Side-chain replacements in a minibinder for the RecR Toprim domain

The Toprim domain of recombination protein RecR, from Leptospira borgpetersenii serovar Hardjo-bovis, poses a mixed chemical problem. The site combines exposed strand backbone, nonpolar side chains and acidic groups, and a binder that displaces water from it must compensate for the hydrogen bonds lost. Every structure and binding effect described here is predicted by computation rather than measured.

Target sequence: HTFCVVEQPEDIFFIENTREFHGKYHVLNGVISPLEGIGPKDLRIKELLERIEPEQIKEVLVATNPTLEGDATADYLASQLKPLSVDVTRIAYGIT

Starting minibinder, 63 residues: SEATISLLVDGKMIGFTLSSKKRKARYELILILMFLMKVGSKEAKKALKKFKKEGREILKKMN

Backbone model:
Amino acid sequence: HTFCVVEQPEDIFFIENTREFHGKYHVLNGVISPLEGIGPKDLRIKELLERIEPEQIKEVLVATNPTLEGDATADYLASQLKPLSVDVTRIAYGIT
Amino acid sequence: SEATISLLVDGKMIGFTLSSKKRKARYELILILMFLMKVGSKEAKKALKKFKKEGREILKKMN
């Protein structure tokens, strides 16, 4: 089974409209933001980690926006998921 | 072995590097599609159409 991890509930709509994804969703309700005082404990990350074993999740797509904060959140999630033997997928991008 | 796709979004050229593994590349393309739909600008809608065509072509060439 595959999770798609999104920032907000509205993001589910956009991914479903691709017609290409048929897995489950987890909503974080934000991103890590030092400027806004938002750390990992302020997000639904613990809940995500607790869902991995019961829902037999082997693969996580991190669909946070391609921003500094979205990338930081993705990096943190990867650090927490890899010890659980979960394969993590995140886009790689550059702005020219 | 590395595949790339470049999109013009709101005056900026954004380059995405896709995994050499087809399954991961497919998921990466889904995430790019989601991003473009969220942006929703006229340029992003044009990029979305181009991206669907180029992404499918890139995936066809992978094993």
């Amino acid at each position: 089974h595959t999770f798609c991890v999104v920032e907000q509930p509205e993001d589910i709509f956009f991914i479903e409209n691709t017609r290409e994804f048929h897995g489950k969703y987890h909503v974080l309700n934000g991103v890590i933001s030092p400027l806004e005082g938002i750390g990992p404990k302020d997000l639904r990350i613990k809940e995500l980690l607790e869902r991995i074993e019961p829902e037999q999740i082997k693969e996580v797509l991190v669909a946070t926006n391609p921003t500094l904060e979205g990338d930081a959140t993705a990096d943190y999630l990867a650090s927490q998921l890899k010890p659980l033997s979960v394969d993590v997928t995140r886009i790689a991008y550059g702005i020219t | 072995s590395e595949a790339t796709i470049s999109l013009l979004v709101d005056g900026k050229m954004i380059g995405f590097t896709l995994s050499s593994k087809k399954r991961k590349a497919r998921y990466e393309l889904i995430l790019i599609l989601m991003f473009l739909m969220k942006v929703g600008s006229k340029e992003a809608k044009k990029a979305l159409k181009k991206f669907k065509k180029e992404g499918r072509e890139i995936l066809k060439k992978m094993n």

The binder's second strand pairs with the target backbone at A92, G94 and T96, while its first helix lies across the target's helices and strands. Each round makes one replacement in the working design, the best design up to that point, and is compared with it.

Round 1 replaces I with N at position 30, where the binder helix rests against target E20 and F21. The predicted effect is strongly negative. No reliable bound arrangement emerges, possibly because a polar amide is costly to bury in place of isoleucine.

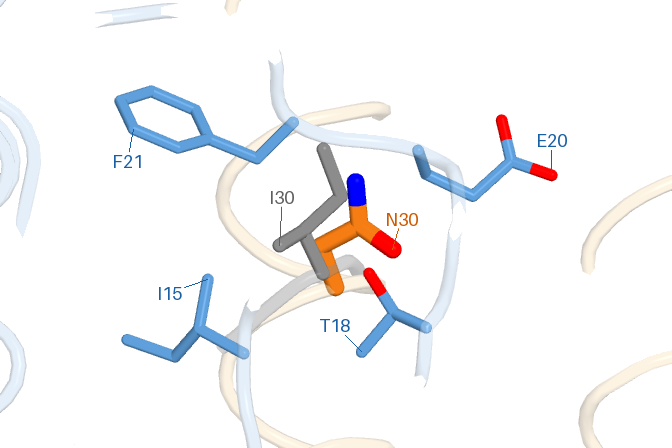
I to N at position 30, overlaid on the earlier pose, with the old side chain gray, the new one orange and target I15, T18, E20 and F21 blue. Each close-up shows one of several predicted models, with close polar atoms joined by dashes; the discussion ignores those that don't recur across predictions.

Round 2 tests K to Y at position 38. This helix lysine lies against target D11 and F14, forms a salt bridge with D11 and hydrogen-bonds to N65. The replacement is predicted to be highly deleterious, and the binder's placement becomes uncertain. Loss of the charge pair is a likely cause.

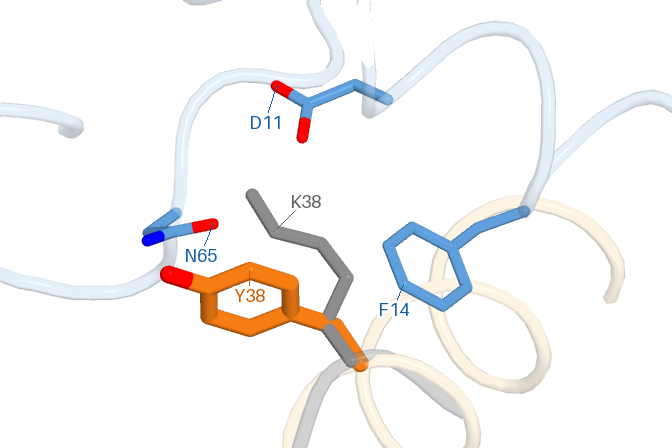
K to Y at position 38, overlaid on the earlier pose beside target D11, F14 and N65.

In round 3, F to R at position 16 alters a strand residue that contacts target Y93. A large negative effect is predicted. There is no dependable model of the complex, but a flexible, charged chain may substitute poorly for contact between aromatic rings.

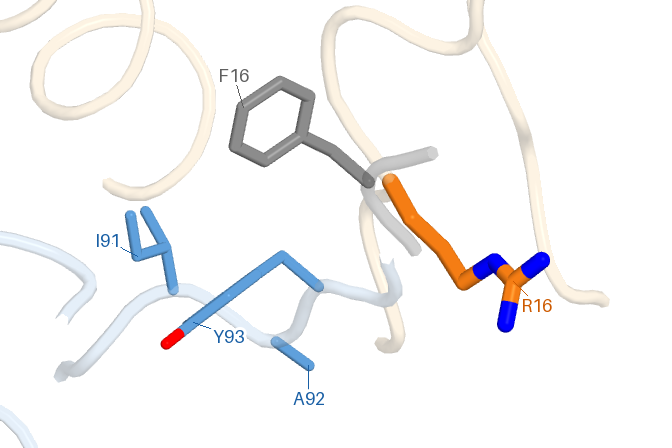
F to R at position 16, overlaid on the earlier pose near target I91, A92 and Y93.

Round 4 makes E to D at position 28, a helix site that only grazes target T89, R90 and I91. The predicted effect is strongly negative, with no clear binding pose. Such light contacts do not explain the result, although aspartate's lower helix propensity may contribute.

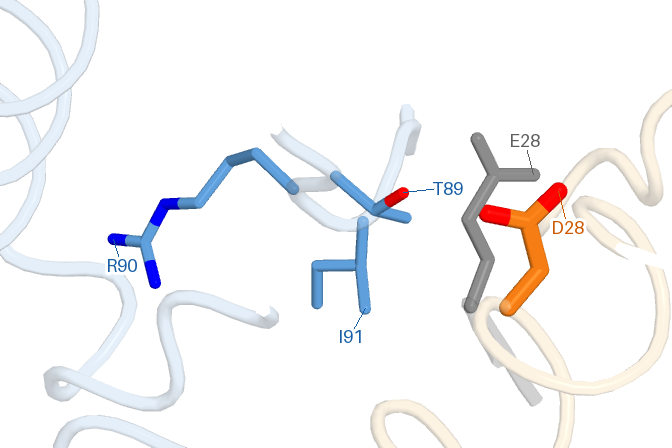
E to D at position 28, with target T89, R90 and I91.

Round 5 introduces I to M at position 14, on the strand beside target Y93. The replacement is predicted to be beneficial. Methionine keeps that contact and also reaches target I95, perhaps because its longer, unbranched chain adapts more readily to the surface. M14 enters the working design.

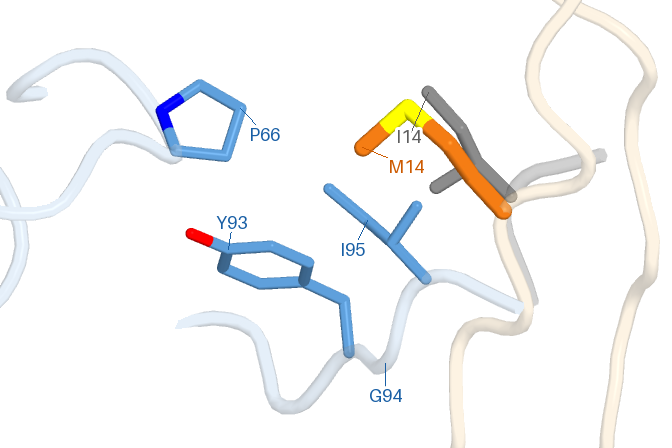
I to M at position 14, with target P66, Y93, G94 and I95.

Round 6 tests I to Q at position 30, where isoleucine now lies mainly against target E20. The prediction is again strongly negative, and the binder cannot be placed reliably. Since amides of both lengths fare badly, polarity seems a likelier problem than reach.

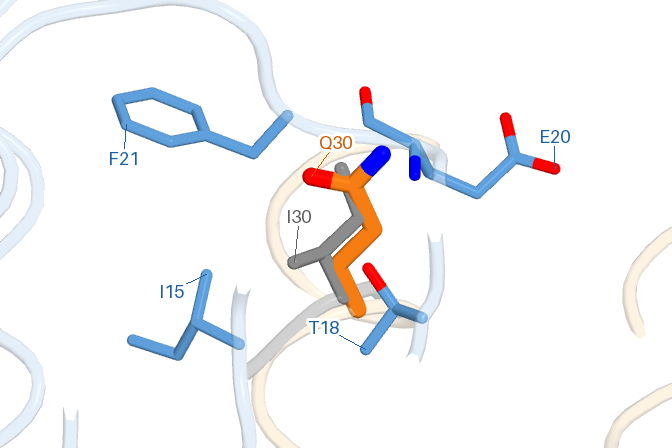
I to Q at position 30, overlaid on the earlier pose near target I15, T18, E20 and F21.

In round 7, K to N at position 38 replaces the lysine that engages target D11, F14 and N65. This is predicted to be highly deleterious and leaves the pose unresolved. Asparagine can form hydrogen bonds, but probably lacks the charge and length needed here.

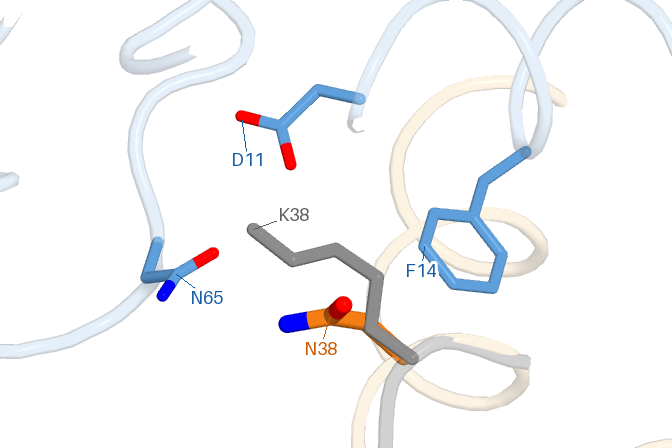
K to N at position 38, overlaid on the earlier pose beside target D11, F14 and N65.

Round 8 makes Y to E at position 27, where the ring projects from the helix onto target F21, E59 and L61. The predicted effect is large and negative. Glutamate touches target L61 and hydrogen-bonds to T89, but sits close to the negative charge of E59. Repulsion probably compounds the loss of the ring.

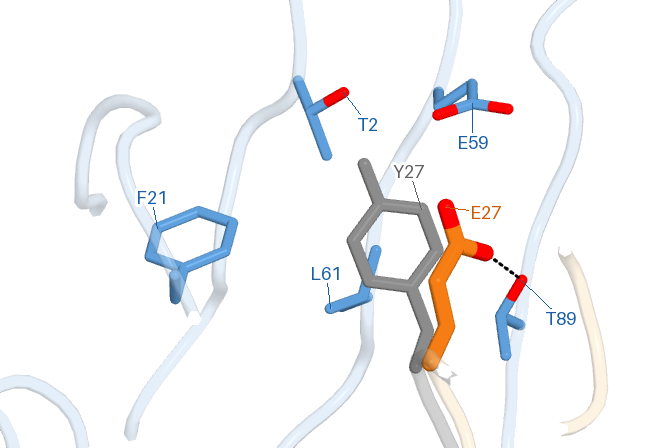
Y to E at position 27, with target T2, F21, E59, L61 and T89.

Round 9 examines R to Y at position 23, a helix residue that forms a salt bridge with target E59. Tyrosine is predicted to be strongly deleterious. No trustworthy pose results, plausibly because a neutral ring cannot maintain the ion pair.

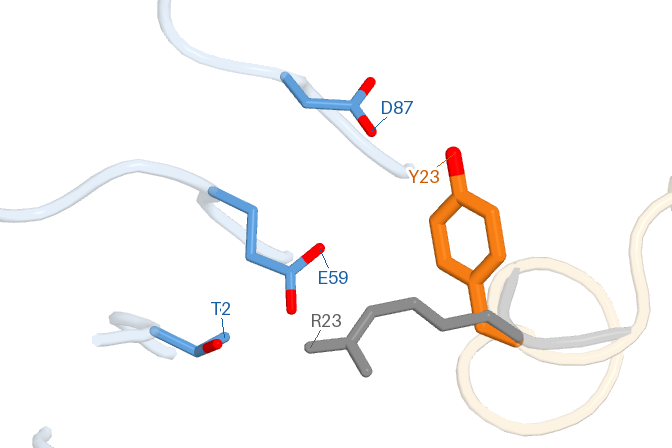
R to Y at position 23, overlaid on the earlier pose near target T2, E59 and D87.

Round 10 tries Y to V at position 27, again replacing the ring that meets target F21, E59 and L61. The predicted effect is negative. Valine contacts target L61 and T89 but not F21 or E59, and binder R26 loses its hydrogen bond to the backbone of target E20. The smaller side chain appears to cover too little of the site.

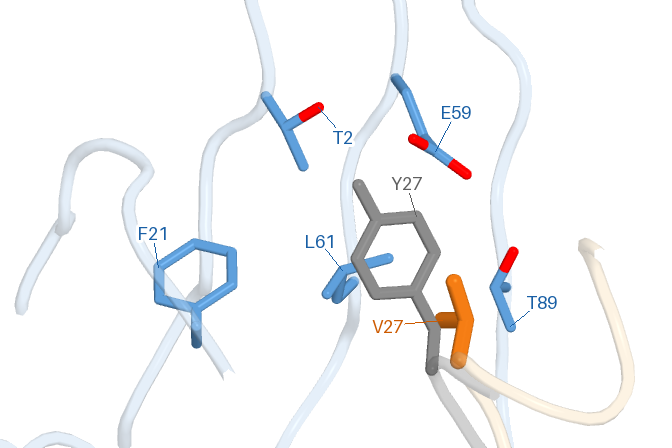
Y to V at position 27, with target T2, F21, E59, L61 and T89.

In round 11, R to N at position 23 changes the partner of target E59. A strongly deleterious effect is predicted, with the bound geometry in doubt. Neither a large nor a small neutral residue stands in for arginine, which suggests that its charge matters.

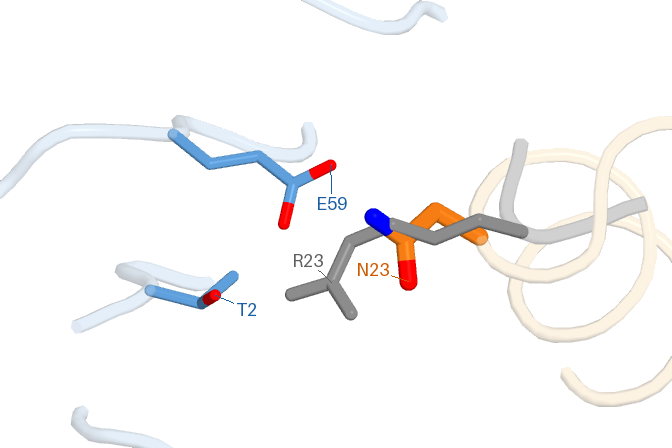
R to N at position 23, with target T2 and E59.

Round 12 makes K to T at position 38, where lysine pairs with target D11 and contacts F14 and N65. The predicted effect is strongly negative, and no convincing complex forms in the model. As with tyrosine and asparagine, the likely cost is the loss of a positive charge on a long, flexible chain.

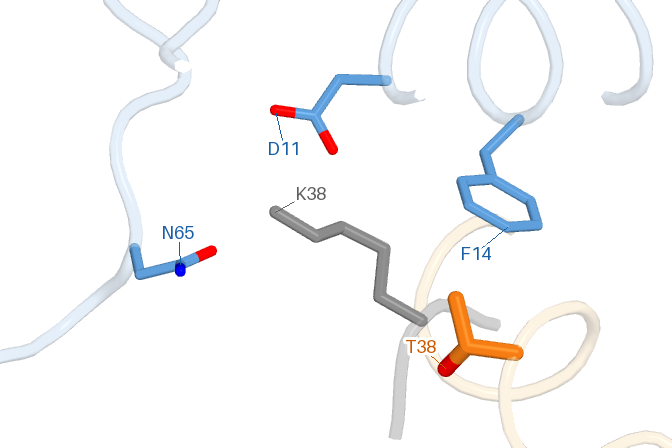
K to T at position 38, with target D11, F14 and N65.

Round 13 tests M to T at position 13, a strand residue that hydrogen-bonds through its backbone to target T96. The replacement is predicted to be neutral and is not kept. The backbone pairing survives, although a further hydrogen bond to T96 disappears and binder M37 loses contact with target N17 and T18. This position probably contributes mostly through its main chain.

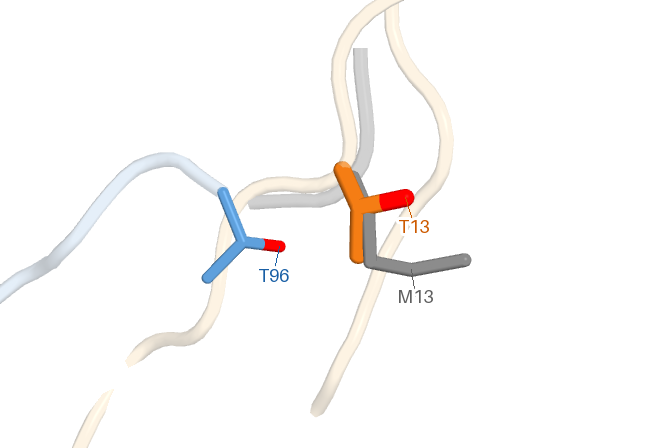
M to T at position 13, with target T96.

Round 14 introduces L to Y at position 29, a helix site with no persistent target contact. The predicted effect is strongly positive, and Y29 joins the working design. The tyrosine only brushes target E20. Elsewhere, binder Y27 gains contact with target T2 and T89, binder L31 also reaches T89, and binder R26 loses its hydrogen bond to the E20 backbone. The benefit may be indirect, arising from a change in how the helix sits.

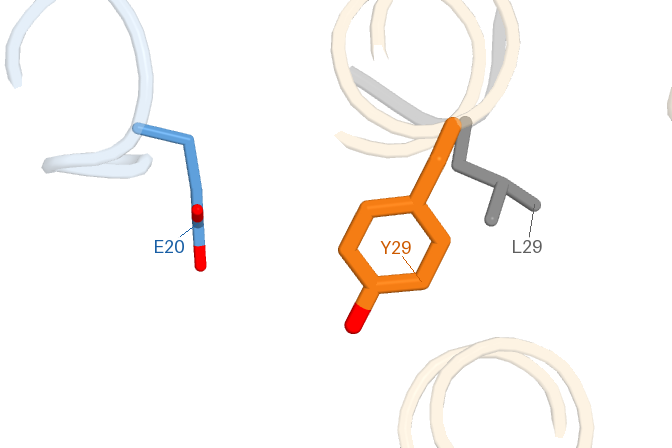
L to Y at position 29, with target E20.

Round 15 makes Y to L at position 27. The tyrosine now lies against target T2, E59, L61 and T89 and hydrogen-bonds to T2 and E59. Leucine is predicted to be highly deleterious. It scarcely reaches L61, and binder K12, F16 and R23 lose their packing against target I95, I91 and E59, respectively. Together with valine, it suggests that an aliphatic chain cannot replace the ring and its hydroxyl.

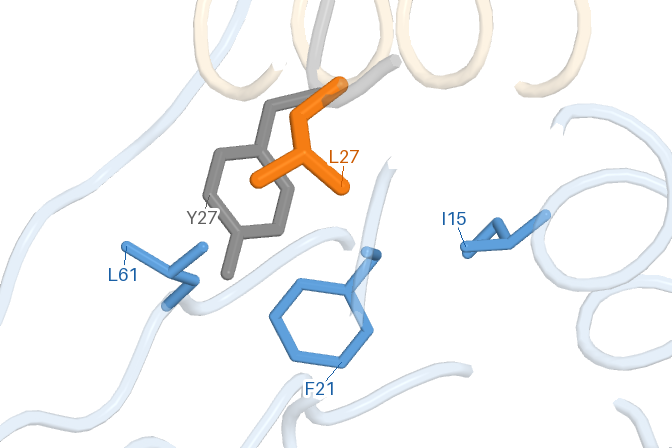
Y to L at position 27, with the old binder overlaid on the new pose near target I15, F21 and L61.

In round 16, M to A at position 34 alters a helix residue touching target D11, F14 and I15. The predicted effect is positive, and A34 is carried forward. Alanine retains the F14 and I15 contacts and gives up D11. Its small size and high helix propensity may let the helix settle more easily.

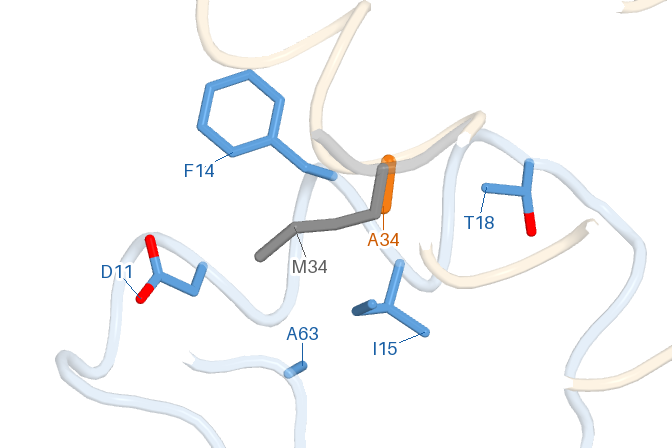
M to A at position 34, with target D11, F14, I15, T18 and A63.

Round 17 tests F to W at position 35, where the helix presents a ring to target P66. The predicted effect is neutral, so F35 stays. Tryptophan meets the same proline, and its extra area apparently adds little.

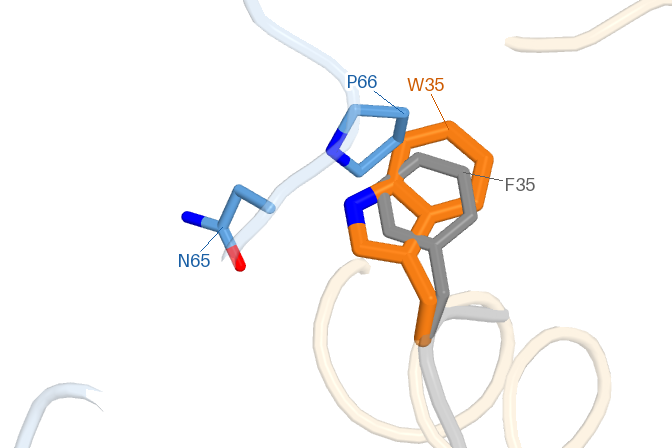
F to W at position 35, with target N65 and P66.

The best design overall combines I to M at position 14, L to Y at position 29 and M to A at position 34. Its complex is modelled with confidence, and the predicted effect relative to the start is strongly positive.

Final sequence: SEATISLLVDGKMMGFTLSSKKRKARYEYILILAFLMKVGSKEAKKALKKFKKEGREILKKMN

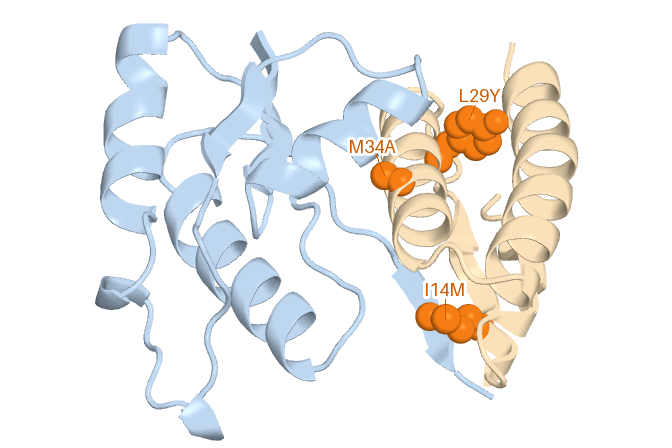
The whole final complex, with the target pale blue, the binder pale orange and the replaced side chains M14, Y29 and A34 as orange spheres.

The predictions favor a binder whose strand pairs through positions 13, 15 and 17 with the backbone of target T96, G94 and A92, while flexible, nonpolar M14 and aromatic F16 cover target Y93. On the helix, they favor long, positive side chains at 23 and 38, facing target E59 and D11. Between these, they prefer tyrosine at 27, for packing and hydrogen bonds, and nonpolar isoleucine at 30. Binder K24 and R26 add modelled salt bridges to target D87 and E20, and binder L31 adds broad packing, although no round varies them.

Alanine at 34 and tyrosine at the peripheral position 29 are also favored, while position 35 accepts either aromatic ring tried and position 13 tolerates threonine. The predictions argue against neutral replacements at 23 or 38, amides at 30, arginine at 16, acidic or aliphatic residues at 27, and shortening glutamate to aspartate at 28.